Mutations in a minibinder against a phosphopantetheine binding protein

The target is a phosphopantetheine binding protein from Streptomycetaceae.

Target sequence: MEATQEETVLAIVRDVLGRPELSPDDDLFDHGGTSLSFVRVLARINQDLGVRVSATALGGVATPRNLAACAAAAAVPAVTAAES

Starting binder sequence: SFLEAFLPYLSPRGRLFVETFLEVKDDIEEMLERRVGKRRAKKMMKQFPKDVKKEAERLHREDN

A model of the two together, with the target as the first chain:
């Protein structure tokens, strides 16, 4: 059974915020998130997935879906080099 | 910064937490400026490193 990276990130955000019904499109700052909990999420993503998500890359959208997309981009930049 | 001086005394989780904050703090301030304005964001960023230290110390205590 394979969990997607998005499912993993969603689980992290839900756990950090204590909101198990949080949607992948819910911005954490609109759903009880703080700057401190945001750092907790980023640190958990680093610990669990081995990637460093740039807060700037999020473009001001702190949803689990966007966090996962930015994490995926950070994990495999060389695979998509043909896009340039 | 004063947070870097505490790194040798922190558990691995506490250290990762502080290092994560140090890497993203400027980006977080920029995000806060967009959400609550420069004045409020600057005020929040004065308190933020103290909160980070408290959390890192709590993680250290949990690990020991």
């Amino acid at each position: 059974m394979e969990a997607t990276q998005e499912e993993t990130v969603l689980a992290i955000v839900r756990d950090v915020l204590g909101r198990p019904e949080l949607s992948p499109d819910d911005d954490l700052f609109d759903h009880g998130g703080t700057s401190l909990s945001f750092v907790r999420v980023l640190a958990r993503i680093n610990q669990d997935l081995g990637v460093r998500v740039s807060a700037t890359a999020l473009g001001g959208v702190a949803t689990p879906r966007n966090l996962a997309a930015c994490a995926a981009a950070a994990a495999v930049p060389a695979v998509t080099a043909a896009e340039s | 910064s004063f947070l870097e001086a505490f790194l040798p005394y922190l558990s691995p989780r506490g250290r990762l937490f502080v290092e994560t904050f140090l890497e993203v703090k400027d980006d977080i301030e920029e995000m806060l400026e967009r959400r609550v304005g420069k004045r409020r964001a600057k005020k929040m960023m004065k308190q933020f490193p103290k909160d980070v230290k408290k959390e890192a110390e709590r993680l250290h205590r949990e690990d020991n």

All structures and changes in binding described here are computed predictions, not measurements.

The first candidate carries V24R, in the binder's second helix, and comes out behind the start in the prediction. Binder Val24 rests against target Leu42. Arginine keeps that contact and reaches target Ser54, but forms no salt bridge, so its long, charged side chain may cost more to accommodate than it returns. The start remains the working design.

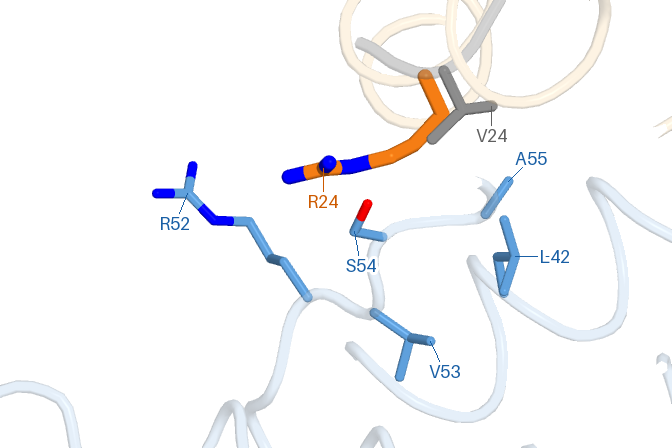
V24R near target Leu42, Ser54 and Ala55, with the old side chain gray, the new one orange and target residues blue. Throughout, dashed lines are the polar contacts of just the one model drawn; the text goes by what most predictions agree on, which may be fewer bonds.

R35W, farther along the same helix, falls behind in the prediction. Binder Arg35 makes a salt bridge to target Asp27, lies against target Phe29 and hydrogen bonds to the backbone of target Gly60. Tryptophan retains only the Phe29 contact, which binder Met31 now loses. An aromatic ring apparently cannot make up for the polar interactions.

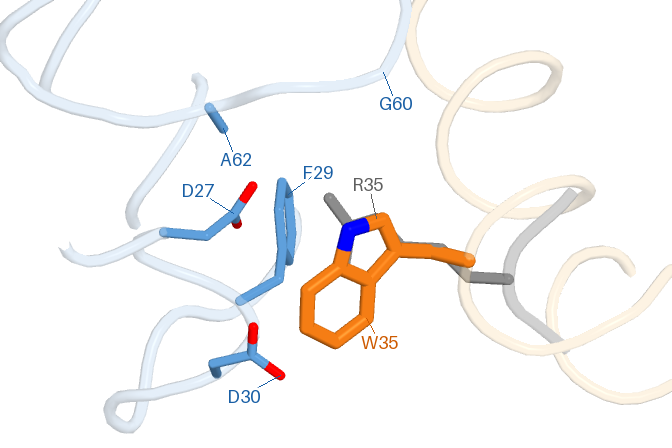
R35W beside target Asp27, Phe29 and Gly60.

The prediction puts L16T+E55K behind the working design. In the second helix, binder Leu16 fits against target Ala43, Asn46 and Gln47, whereas the shorter threonine only grazes the first two. In the third helix, lysine replaces the salt bridge from binder Glu55 to target Arg40 with a close approach of positive charges. Either change could be responsible.

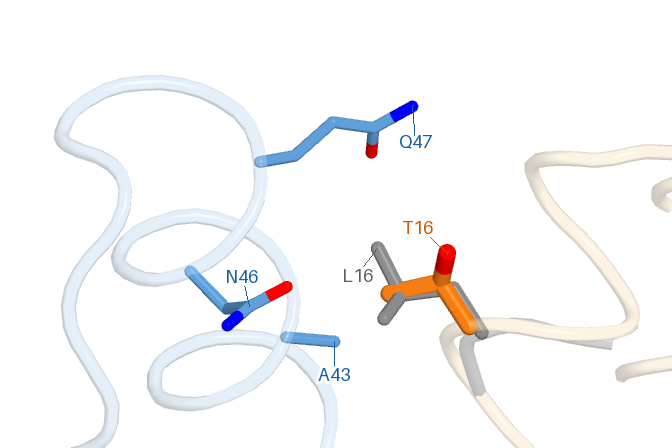
L16T with target Ala43, Asn46 and Gln47.

L16T+R35T also comes out behind in the prediction. Binder Thr16 again skims the target helix, and Thr35 keeps none of the arginine's contacts. Both side chains seem too short, though their effects cannot be separated.

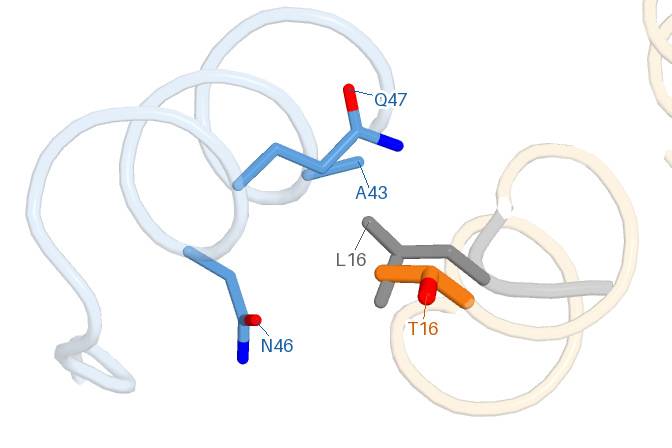
L16T facing target Ala43, Asn46 and Gln47.

F48L, in the third helix, comes out about level in the prediction. Leucine covers target Ser35 and Leu36 as phenylalanine does, suggesting that the ring is dispensable. Elsewhere, binder Leu16 loses contact with target Ala43. The mutation is not carried forward from this candidate.

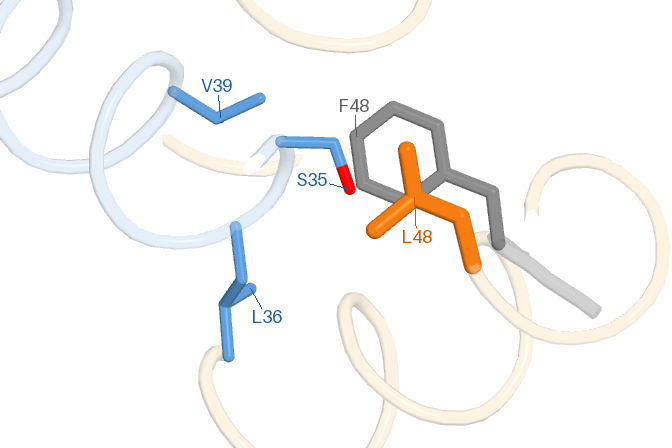
F48L near target Ser35, Leu36 and Val39.

With R58Q, also in the third helix, the prediction is essentially unchanged. Binder Arg58 sits near the like charge of target Arg40, while glutamine has no lasting contact with the target. Any repulsion relieved is probably small, and the working design keeps its arginine.

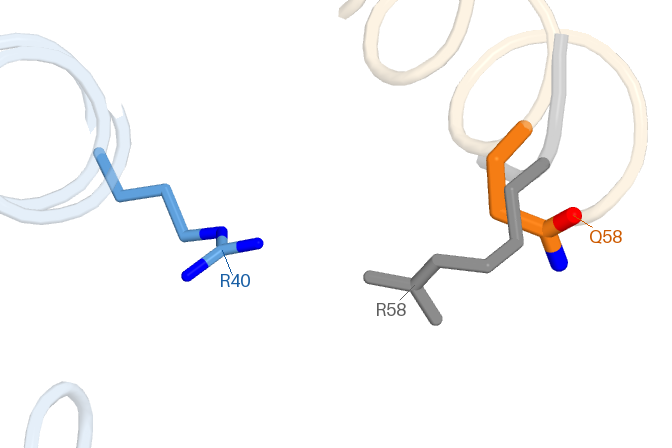
R58Q and target Arg40.

R34K, in the second helix, roughly ties with the working design in the prediction and is set aside. Binder Arg34 only brushes target Gly59, and lysine finds no regular partner, so little appears to be at stake. The contact between binder Leu16 and target Ala43 also lapses.

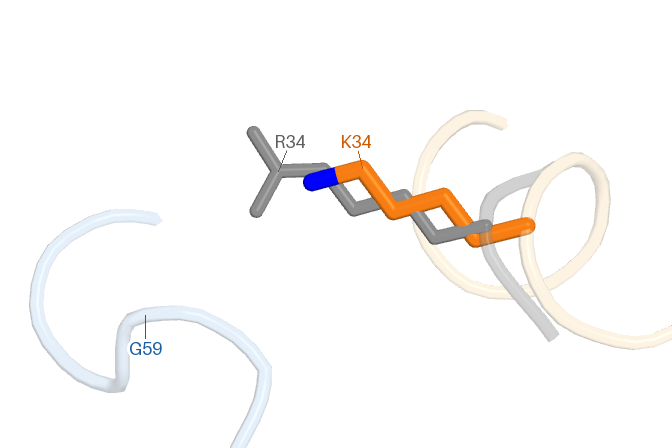
R34K beside target Gly59.

R34S+E55W likewise comes out about even in the prediction and is not adopted. Binder Ser34 has no stable target contact, while Trp55 lies against target Arg40 in place of the salt bridge. Aromatic rings often pair well with arginine, so one interaction may be standing in for the other.

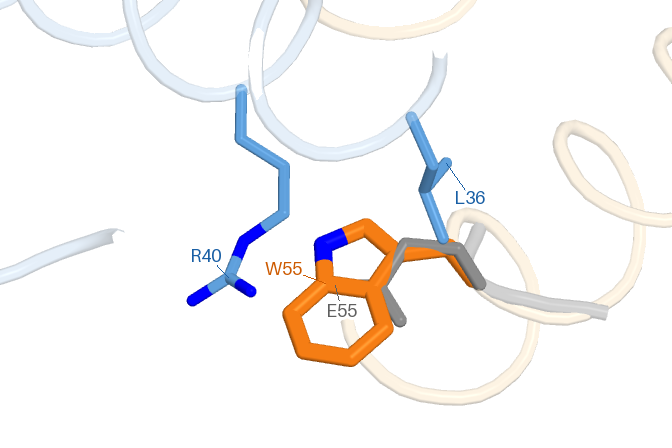
E55W with target Leu36 and Arg40.

V24N comes out ahead in the prediction. The binder gives up valine's contact with target Leu42, and asparagine instead touches target Ala55 and hydrogen bonds to its backbone. A compact amide seems able to satisfy a backbone group that the longer arginine does not. Asn24 joins the working design.

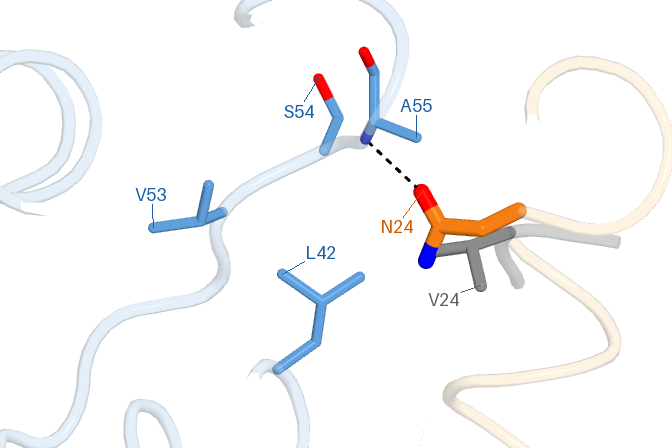
V24N among target Leu42, Val53, Ser54 and Ala55.

Adding D27A, about one helical turn away, moves the candidate ahead in the prediction. Binder Asp27 contacts target Ala55 and Thr56 and hydrogen bonds to the latter, whereas alanine keeps only the Ala55 contact. These losses do not explain the gain. Alanine's preference for helices, or the removal of a partly buried charge, may contribute. The working design now carries V24N+D27A.

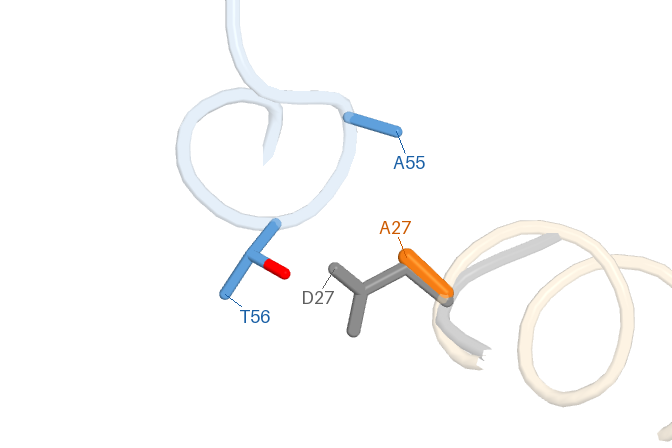
D27A next to target Ala55 and Thr56.

R13T, in the second helix, lands behind this working design in the prediction. Binder Arg13 lies against target Gln47, which threonine scarcely reaches. New contacts from binder Phe21 to target Val39, and from binder Glu55 to target Leu36 and Arg40, apparently do not compensate.

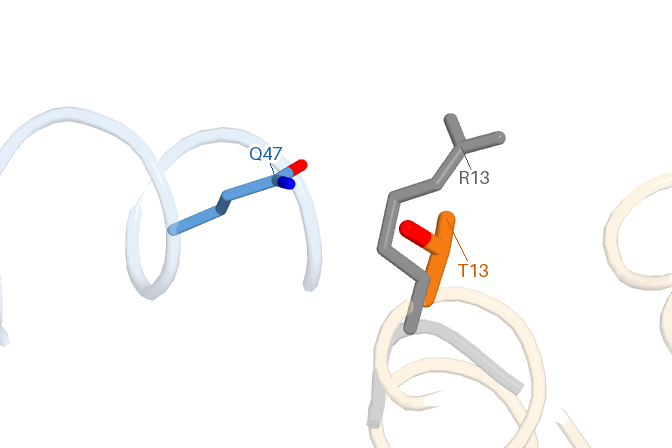
R13T and target Gln47.

R13Q+V52R comes out far behind in the prediction. Binder Gln13 only grazes target Gln47. In the third helix, Arg52 loses the light touch that binder Val52 has on target Leu36. Binder Arg35 also loses a salt bridge to target Asp30, although other binder residues gain contacts with target Phe29 and Val39. The large drop cannot be assigned to either mutation alone.

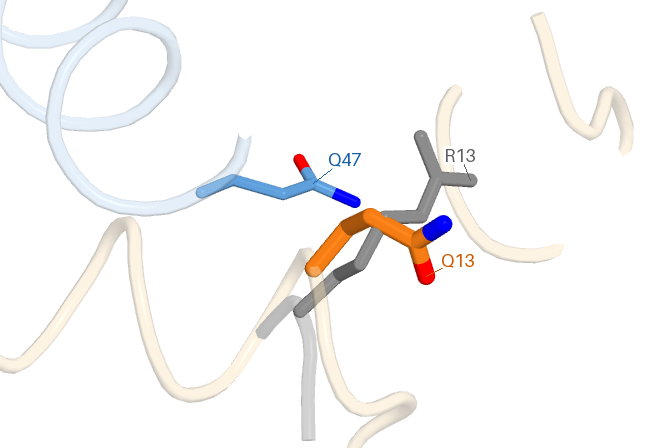
R13Q beside target Gln47.

L32F, in the second helix, leaves the prediction about level. Binder Leu32 hardly meets target Ser35, while phenylalanine settles against both Ser35 and Phe29 of the target, and binder Phe48 gains contact with target Val39. The extra packing brings no clear predicted benefit, so Leu32 stays.

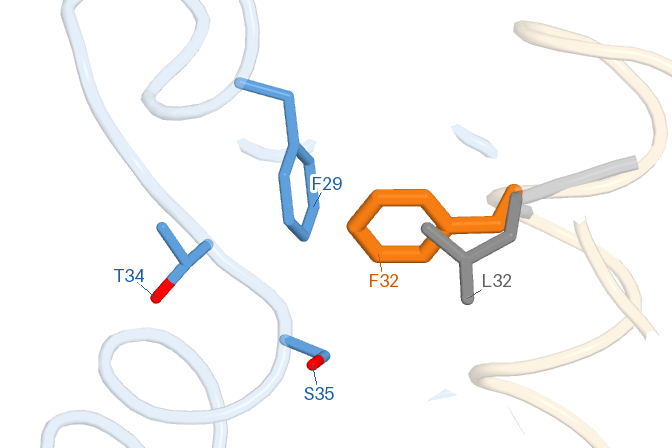
L32F near target Phe29, Thr34 and Ser35.

T20F, in the same helix, drops behind in the prediction. Binder Thr20 nestles among target Val39, Leu42 and Ala43. Phenylalanine loses Val39 and extends to target Asn46 and Arg52. Other contacts shift too: binder Glu19 gains a salt bridge to target Arg52, and binder Arg13 leaves target Gln47. The ring may be too bulky to fit without disturbing how the helix sits.

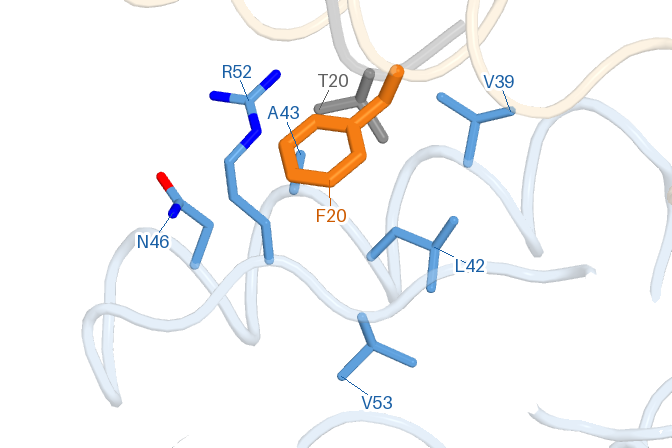
T20F with target Val39, Leu42, Ala43, Asn46 and Arg52.

The prediction places F17V+F48L ahead. In the second helix, binder Phe17 covers target Leu36, Val39 and Arg40, while valine only brushes target Val39 and Ala43. Binder Leu48 preserves the contacts with target Ser35 and Leu36. Meanwhile, binder Phe21, Asp51 and Glu55 gain packing against target Val39, Leu36 and Arg40, respectively, so the smaller side chains may let their neighbors settle closer. F48L alone is neutral in the starting design, but F17V is never tested alone, so the gain belongs to the pair. Both enter the working design.

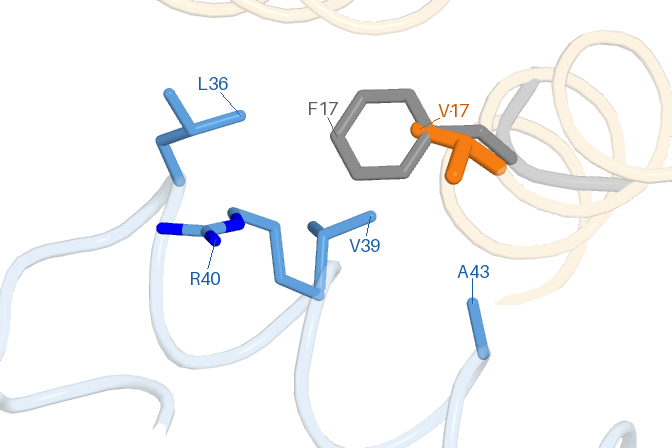
F17V facing target Leu36, Val39, Arg40 and Ala43.

R13F+R35K falls far behind in the prediction. Binder Phe13 keeps the contact with target Gln47 and adds target Ala43 and Arg44. Binder Lys35 retains the contacts with target Phe29 and Asp27 and adds a salt bridge to target Asp30, but lacks the hydrogen bond to the target's Gly60 backbone. That bond is missing with every replacement of Arg35 and may matter, although the contacts do not clearly explain so large a drop, and Phe13 could share the blame.

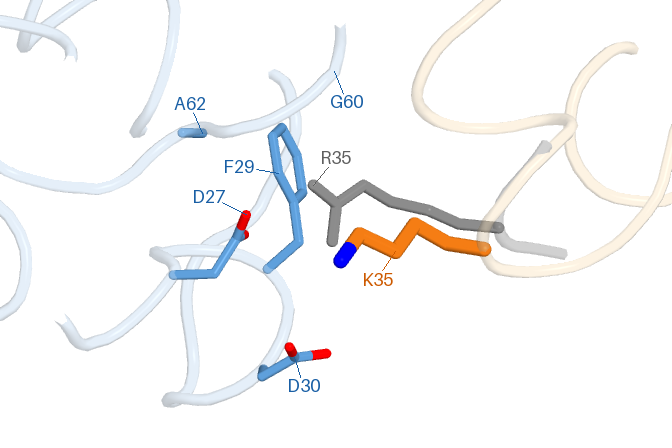
R35K among target Asp27, Phe29, Asp30 and Gly60.

The best design overall carries F17V+V24N+D27A+F48L. It comes out far ahead of the start in the prediction, and its interface is modelled with confidence.

Final binder sequence: SFLEAFLPYLSPRGRLVVETFLENKDAIEEMLERRVGKRRAKKMMKQLPKDVKKEAERLHREDN

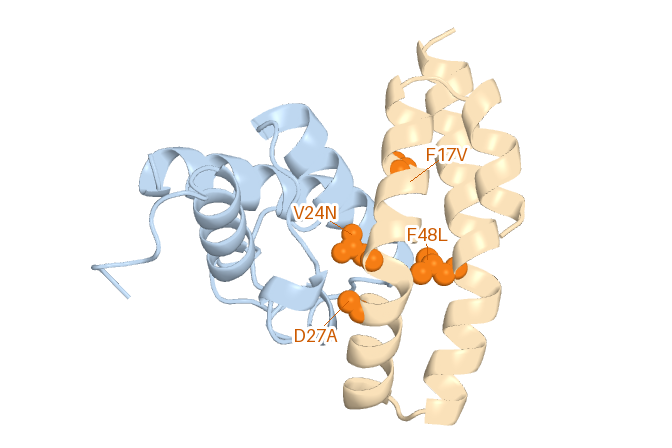
The final complex, with the target pale blue, the binder pale orange and the side chains that differ from the start as orange spheres.

Against this target, the predictions favor an interface carried mainly by the binder's second helix. At one end, binder Arg13 reaches target Gln47, Leu16 covers target Ala43, Asn46 and Gln47, and a compact Thr20 fits among target Val39, Leu42 and Ala43. In the middle, binder Glu23 pairs with target Arg52, and the preferred residues beside target Ala55 are a hydrogen-bonding Asn24 and a small, neutral Ala27. Farther on, the binder's hydrophobic Ile28 and Met31 meet target Phe38, and its Arg35 combines charge pairing, packing and a backbone hydrogen bond. From the third helix, binder Leu48, favored together with a small Val17, covers target Ser35 and Leu36, while binder Glu55 pairs with target Arg40.

The predictions disfavor a bulky ring at binder position 20, arginine at 24, and the tested replacements of Arg13 and Arg35. Threonine at 16 and positive charges at 52 or 55 are also suspect, though tested only in combinations. Side chains of suitable size and chemistry appear to count for more than additional contacts.